Interviewer: The starting design is a nanobody against a cupin 2 conserved barrel domain-containing protein from the Patescibacteria group.

Target: MEKLKFPWGELIIVSTTKELSVGMDIITPGSTPDEPGTYLKKGVAIYYVIDGKGLFQNKPIKRGDLIKIKAGQKMFLKNNSRKNLKILCVYLPPYDDANIGHKNQ

Starting nanobody: DVQLVESGGGLVNPGGSLRLSCAASGRTVSDLTTGWFRQAPGKEREFVVAIFRRGITADAVSLEGRFTISRDNAKNTVYLQINSLRPEDTAVYYCASPRVTSGGPSMRPENFAYWGQGTLVTVSS

Modelled complex:
């Protein structure tokens, strides 16, 4: 599987099809993969917490939590813990940087 | 369409540093994802580092941070800073960009549509 190193941790690209993409974010302590106010312009995303703890839109999340994200909704993850936070991320349609918008905080 | 031209390659001593340039025309570099790739003799083209449209960067995990990408929007140019050069870094270095409409995070060479001609970096042994 393709692995990419970012300032916030690692992305593992699990699968990409015409219909969806699946990635795993490994988020280091204190890090945020996206800027506050990040949202999808179209489609949906599903985040599933594989391991660790953190915040999604300032609400606690933990292993086993599933988060559904609609277009227009803010989607801000923060690892406020002392261990890695692992999130399985599914995007329908497949993740595309051009489909990522930003709102003022 | 975009044209990409690399420059700055040459012969360098081990432990040295080198800065490569990728001059873009046809499109503004702030509107592009730009990646650097390299190809050593007899090997496949491999991903080195990229800068996305919004400025975040990603590296190949195997290269452990010796390669830094930046861009200068005023000069419409992307740079690759290579530090602590080793003989294993000897390769032709390419800059590349995907089509805008296929801007997923994958850095596989087949996802890139626009390529420069390459610039040779030789690290003496």
């Amino acid at each position: 599987m393709e692995k990419l190193k970012f300032p916030w941790g690692e992305l593992i690209i699990v699968s990409t099809t015409k219909e969806l993409s699946v990635g795993m974010d490994i988020i280091t302590p204190g890090s945020t993969p996206d800027e506050p106010g990040t949202y999808l312009k179209k489609g949906v995303a599903i985040y599933y917490v594989i391991d660790g703890k953190g915040l999604f839109q300032n609400k606690p999340i933990k292993r086993g939590d599933l988060i559904k994200i609609k277009a227009g909704q803010k989607m801000f993850l923060k690892n406020n813990s002392r261990k890695n936070l692992k999130i399985l991320c599914v995007y329908l349609p497949p993740y595309d940087d051009a489909n990522i918008g930003h709102k003022n905080q | 369409d975009v044209q990409l031209v690399e420059s700055g390659g040459g012969l360098v001593n081990p432990g040295g540093s080198l800065r490569l340039s990728c001059a873009a025309s046809g499109r503004t570099v702030s509107d592009l994802t730009t990646g650097w790739f390299r190809q050593a003799p007899g090997k496949e083209r491999e991903f080195v580092v990229a800068i996305f449209r919004r400025g975040i960067t990603a590296d190949a995990v195997s290269l452990e941070g010796r390669f830094t990408i930046s861009r200068d929007n005023a000069k419409n140019t992307v740079y690759l800073q290579i530090n602590s050069l080793r003989p294993e870094d000897t390769a032709v270095y390419y800059c590349a960009s995907p089509r805008v409409t296929s801007g997923g995070p994958s850095m596989r060479p087949e996802n890139f549509a626009y390529w420069g001609q390459g610039t040779l970096v030789t690290v003496s042994s």

How does it sit?

Designer: All structures and binding outcomes here are computed, not measured. Numbering runs sequentially along each chain, not by an antibody scheme. In CDR2, Phe52, Ile56 and Ala58 gather around target Phe6, Asp59 pairs backbones with target Lys5, and Arg54 reaches target Asp97, Ile100 and His102. Framework Phe47 and Val61 rest on target Leu4. In CDR3, Gly103 pairs backbones with target Asp97, Pro105 lies against target Leu11, Ile13 and Tyr95, and Ser106, Met107 and Arg108 hold target Glu2.

Interviewer: The first round changes the binder's CDR3, with serine in place of both Arg99 and Gly104. What happens?

Designer: Arg99 has no lasting target contact, and Gly104 only grazes target Tyr95. Predicted binding is improved, making this the working design. The serines add no contacts, while Arg54 loses its salt bridge to target Asp97 and Pro105 leaves target Ile13, so the contacts don't explain the gain.

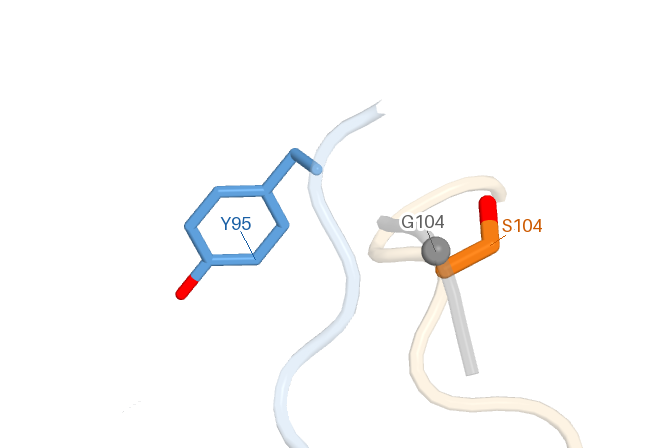
Serine in place of Gly104 beside target Tyr95, with the old side chain gray, the new one orange and the target blue. Throughout, dashed lines are the polar contacts of just the one model drawn; the text follows the consensus of the predictions, so the two can differ.

Interviewer: What about serine in place of Ala58, tryptophan in place of Asp59 and tyrosine in place of Gly103?

Designer: Ala58 touches target Phe6, Asp59 pairs with target Lys5, and Gly103 hydrogen-bonds to target Asp96 and Asp97. Predicted binding is unchanged, so the working design stays. Ser58 bonds to the target's Lys5 backbone, and Trp59 keeps its pairing while covering target Lys5 through Pro7. Tyr103 trades its hydrogen bonds for contact with target Asp96. Gains and losses may cancel.

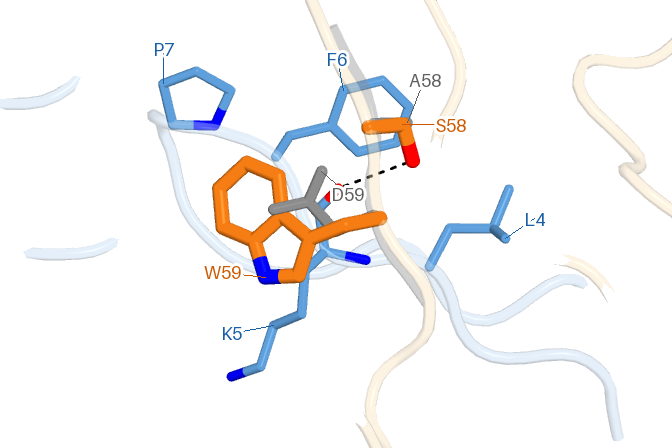
Tryptophan in place of Asp59 and serine in place of Ala58, with target Leu4 through Pro7.

Interviewer: Next come isoleucine in place of Phe52, asparagine in place of Gly103 and arginine in place of Ser106.

Designer: Phe52 lies against target Phe6, Gly103 holds the target's aspartates, and Ser106 hydrogen-bonds to target Glu2. The trio is predicted to weaken binding sharply and is dropped. No reliable pose emerges. Losing an aromatic partner or crowding a small site could be responsible.

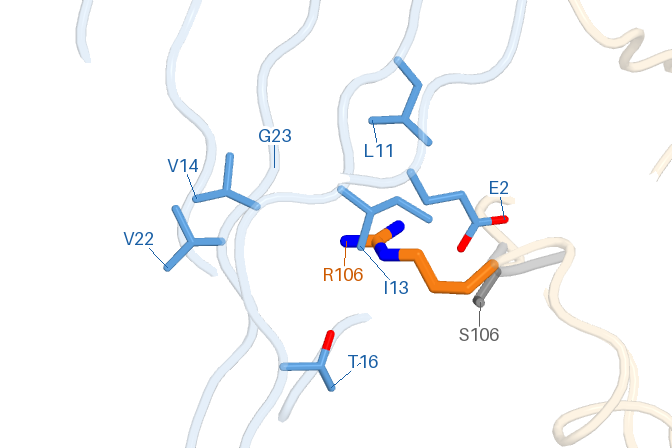
Arginine in place of Ser106, laid onto the earlier pose, near target Glu2, Leu11 and Ile13.

Interviewer: And glycine in place of Arg54, arginine in place of Ile56 and leucine in place of Met107?

Designer: Arg54 now contacts target Glu35 and His102, Ile56 covers target Phe6 and Pro7, and Met107 meets target Glu2 and Leu4. This variant is predicted to bind far worse and is set aside. Its placement is uncertain. Arginine may suit the nonpolar patch poorly, but no change is isolated.

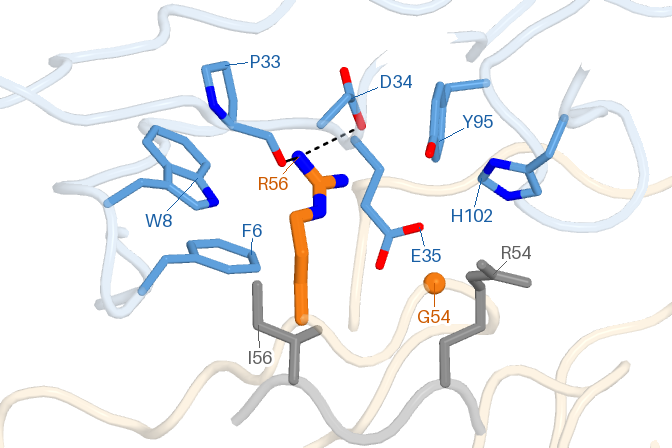
Arginine in place of Ile56 and glycine in place of Arg54, near target Phe6, Glu35 and His102.

Interviewer: What does methionine in place of Thr34 do?

Designer: This CDR1 threonine makes no persistent target contact. Predicted binding is unchanged, and the threonine stays. Methionine doesn't reach the target either, which probably explains the indifference.

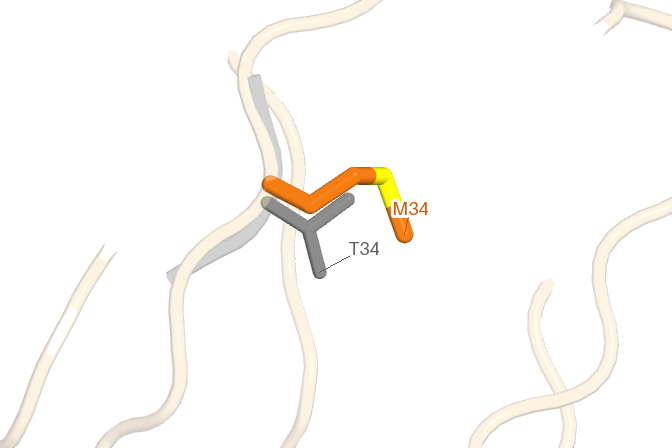
Methionine in place of Thr34, with no target residue close enough to draw.

Interviewer: And aspartate in place of Ser102?

Designer: That CDR3 serine also lacks a steady partner. The change is predicted to strengthen binding and joins the working design. Yet Asp102 sits near target Asp96, where like charges should repel, so the contacts offer no explanation.

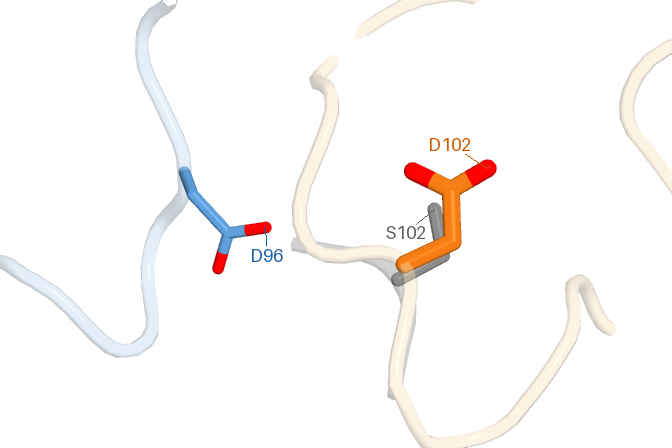
Aspartate in place of Ser102, near target Asp96.

Interviewer: How about leucine in place of Arg53 and arginine in place of Gly103?

Designer: In the working design, CDR2's Arg53 forms a salt bridge with target Asp97, and Gly103 bonds to target Asp96 and Asp97. Predicted binding is greatly reduced, so neither change is kept. Leu53 only skims target Asp97, and Arg103 rests on target Ala98 without the backbone bonds. Arg54 takes over the salt bridge but leaves target His102, apparently too little compensation.

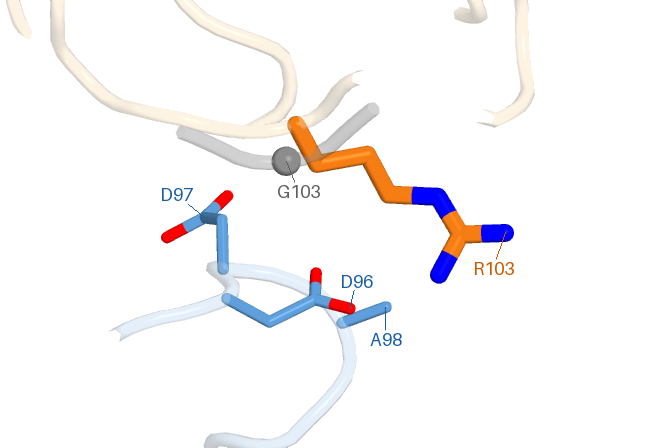
Arginine in place of Gly103, with target Asp96, Asp97 and Ala98.

Interviewer: Then phenylalanine in place of Ile56, with aspartate in place of Gly103?

Designer: Ile56 covers target Phe6 and Pro7, while Gly103 holds the same acidic loop. The pair is predicted to bind much worse and is discarded. Phe56 loses steady contact. Asp103 keeps the backbone pairing but brings negative charge beside both target aspartates, and Arg53 cedes its salt bridge to Arg54. Lost packing and repulsion may both contribute.

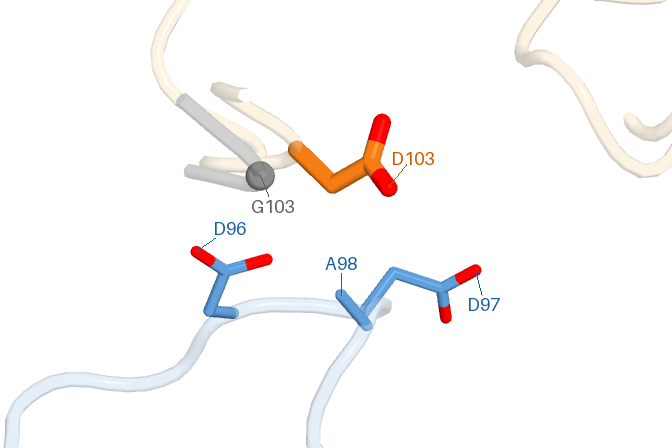
Aspartate in place of Gly103, with target Asp96, Asp97 and Ala98.

Interviewer: What follows from tryptophan in place of Ala58 and proline in place of Ser106?

Designer: Ala58 sits against target Phe6, and Ser106 bonds to target Glu2. Together the changes are predicted to weaken binding severely, and both are left behind. There is no dependable pose to inspect. Tryptophan may be too bulky, and proline cannot donate a hydrogen bond.

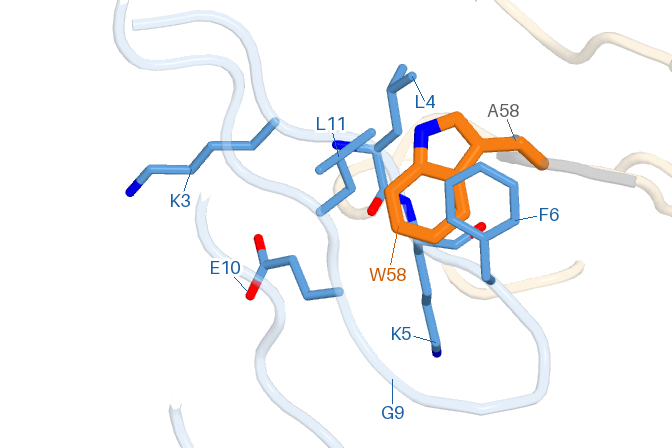
Tryptophan in place of Ala58, laid onto the earlier pose, near target Leu4, Lys5 and Phe6.

Interviewer: Now take lysine in place of Pro98, serine in place of Thr101 and methionine in place of Phe112.

Designer: Of these CDR3 residues, only Thr101 even brushes the target, at Asp96. Predicted binding is improved, and all three enter the working design. They add no contacts themselves, but Arg53, Pro105 and Arg108 settle against target Asp97, Ile13 and Glu2, respectively. Asp102 no longer sits close to target Asp96, and Arg54 releases target His102. The loop may be seated better, though no single change can take credit.

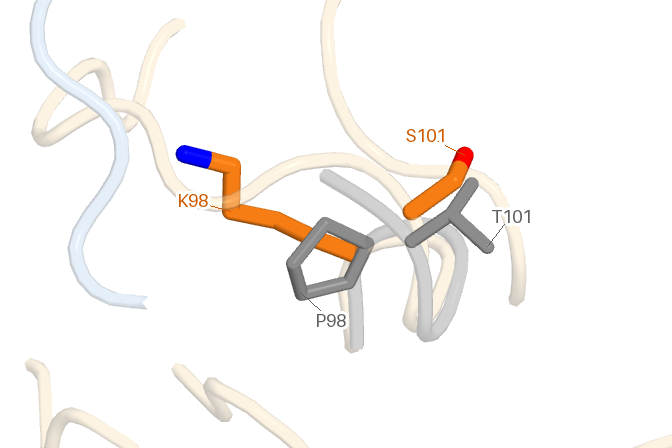
Serine in place of Thr101 and lysine in place of Pro98, with no target residue close enough to draw.

Interviewer: What about lysine in place of Gly103, alone?

Designer: The glycine pairs backbones with target Asp97. Predicted binding is steeply reduced, so glycine stays. Lys103 leans on target Asp96, and the pairing disappears. Despite the complementary charge, this spot seems to accommodate side chains poorly, although the earlier tyrosine combination shows that isn't absolute.

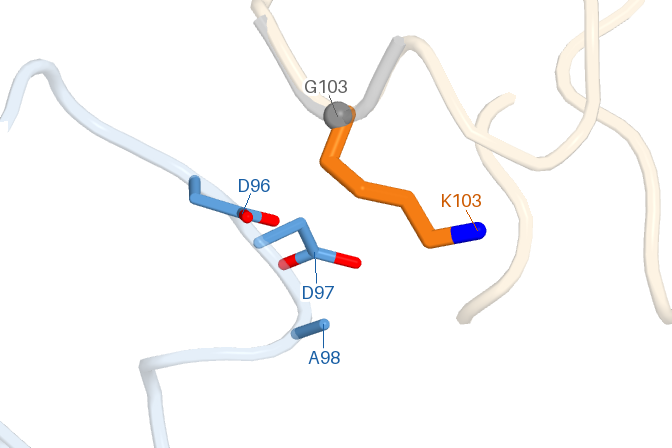
Lysine in place of Gly103, with target Asp96, Asp97 and Ala98.

Interviewer: And glycine in place of Arg53, with alanine in place of Gly103?

Designer: Arg53 now bridges to both target Asp96 and Asp97, alongside Gly103's backbone pairing. This version is predicted to bind far worse and isn't retained. Gly53 has no stable contact, and Ala103 touches target Asp96 without the pairing. Arg54 picks up target Asp97, but the weakened hold on that loop plausibly dominates.

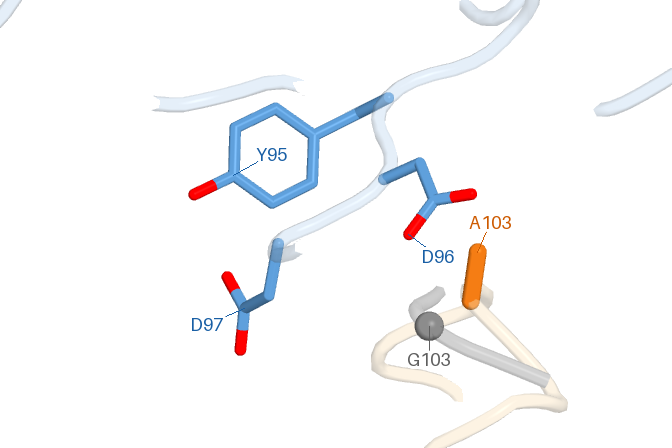
Alanine in place of Gly103, with target Tyr95, Asp96 and Asp97.

Interviewer: Next is tyrosine in place of both Arg53 and Thr57, plus isoleucine in place of Pro105.

Designer: Arg53 holds the target's aspartates, Thr57 skirts target Lys5 through Pro7, and Pro105 nestles against target Leu11, Ile13 and Tyr95. Predicted binding is strongly reduced, and the set is dropped. Tyr53 touches target Asp97 without salt bridges, Tyr57 meets target Pro7, and Ile105 exchanges target Tyr95 for Phe6. The extra packing may not repay the lost charge pairing or proline's rigidity.

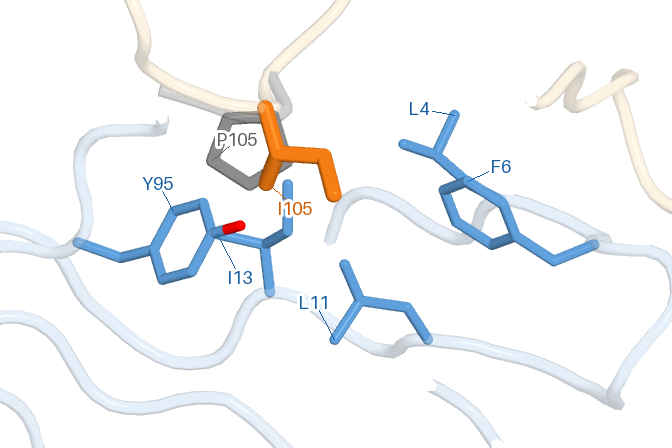
Isoleucine in place of Pro105, among target Phe6, Leu11, Ile13 and Tyr95.

Interviewer: How does proline in place of Val100 fare?

Designer: This CDR3 valine has no regular target contact. Predicted binding is essentially unchanged, so valine remains. Proline makes no contact either, and small shifts around the target's aspartates seem to balance out.

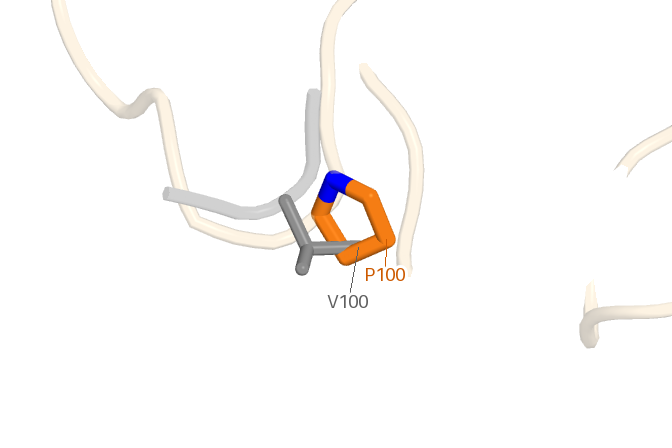
Proline in place of Val100, with no target residue close enough to draw.

Interviewer: And valine in place of Asp59?

Designer: Asp59 pairs backbones with target Lys5. With valine, predicted binding is unchanged, and the working design stands. The pairing survives, with added packing against that lysine, suggesting that the main chain matters most here.

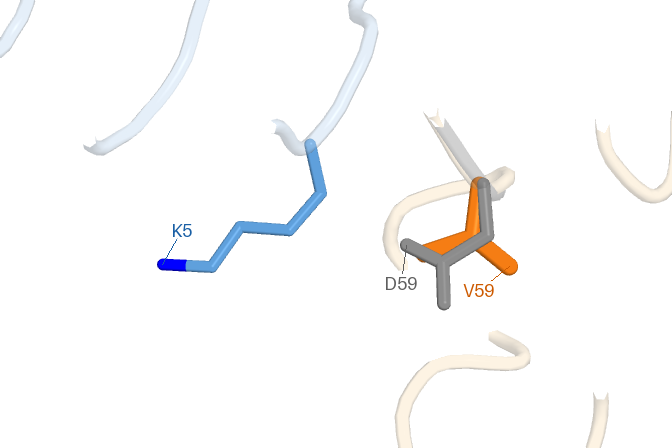
Valine in place of Asp59, beside target Lys5.

Interviewer: What of methionine in place of Arg54, arginine in place of Thr57 and glutamine in place of Ala58?

Designer: Arg54 now touches target Asp97 and bonds to the target's Ile100 backbone. Thr57 grazes target Lys5 through Pro7, and Ala58 meets target Phe6. The combination is predicted to weaken binding greatly and is not kept. No trustworthy pose results. Crowding at position 58 would fit the tryptophan and serine variants, but remains a guess.

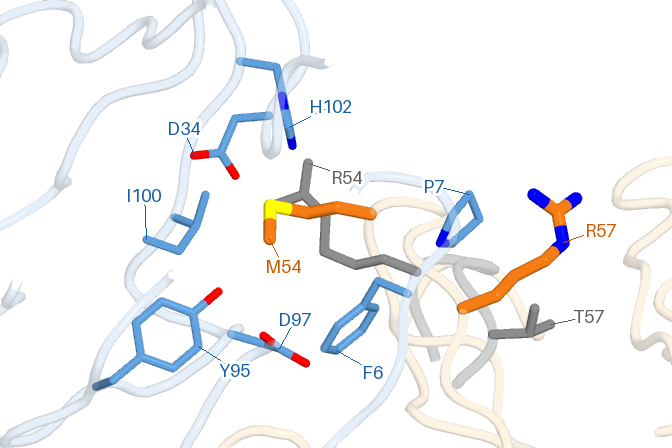
Methionine in place of Arg54 and arginine in place of Thr57, near target Phe6, Pro7, Asp97 and Ile100.

Interviewer: And alanine in place of Arg54, with glutamate in place of Asp59?

Designer: Arg54 contacts target Asp97 and Ile100, and Asp59 pairs with target Lys5. Predicted binding is about the same, so neither is adopted. Ala54 loses those contacts, while Glu59 keeps the pairing and adds a salt bridge to target Lys5. Either the effects offset each other or neither matters much.

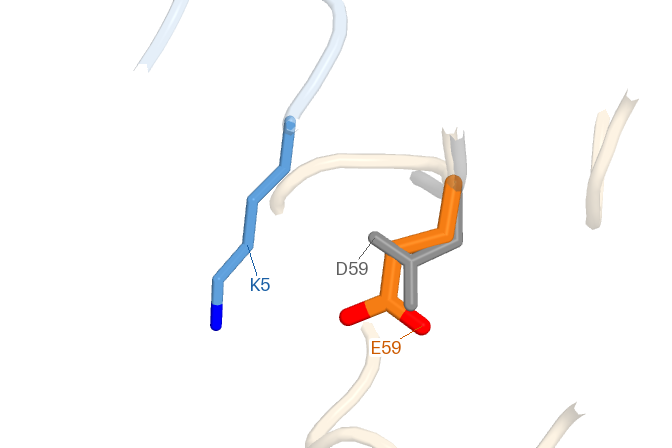
Glutamate in place of Asp59, beside target Lys5.

Interviewer: Which design comes out best overall?

Designer: The working design with Lys98, Ser99, Ser101, Asp102, Ser104 and Met112, all in CDR3. It is predicted to bind far better than the start, with a confidently modelled interface.

Final nanobody: DVQLVESGGGLVNPGGSLRLSCAASGRTVSDLTTGWFRQAPGKEREFVVAIFRRGITADAVSLEGRFTISRDNAKNTVYLQINSLRPEDTAVYYCASKSVSDGSPSMRPENMAYWGQGTLVTVSS

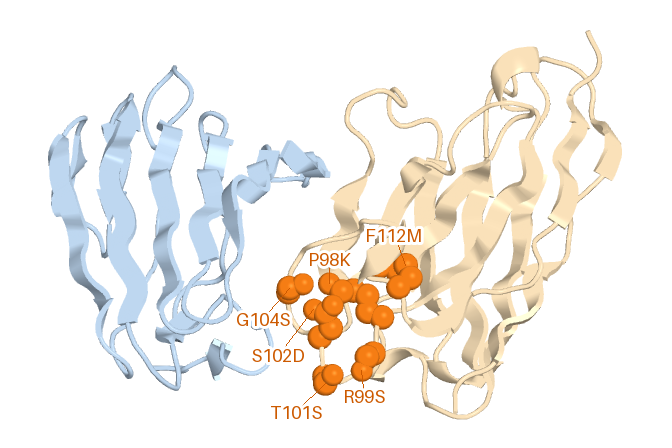
The final complex, with the target pale blue, the binder pale orange and side chains that differ from the start as orange spheres.

Interviewer: So what does this target want from a binder?

Designer: The predictions favor nonpolar cover on its hydrophobic patch: Phe52, Ile56 and a small residue at 58 around target Phe6, Phe47 and Met107 on target Leu4, and Pro105 against target Leu11, Ile13 and Tyr95. For the target's acidic residues, they favor Arg53 at Asp96 and Asp97, glycine at 103 for backbone pairing, and Ser106 with Arg108 at Glu2. Position 59 pairs through its backbone and accepts varied side chains, while Arg54 appears replaceable in at least one combination. The predicted gains come from CDR3 positions with little direct contact.

The predictions argue against lysine, and probably most side chains, at 103. They also discourage removing Arg53, enlarging position 58 beyond serine, or replacing Ile56 or Ser106, though those warnings rest on combined changes.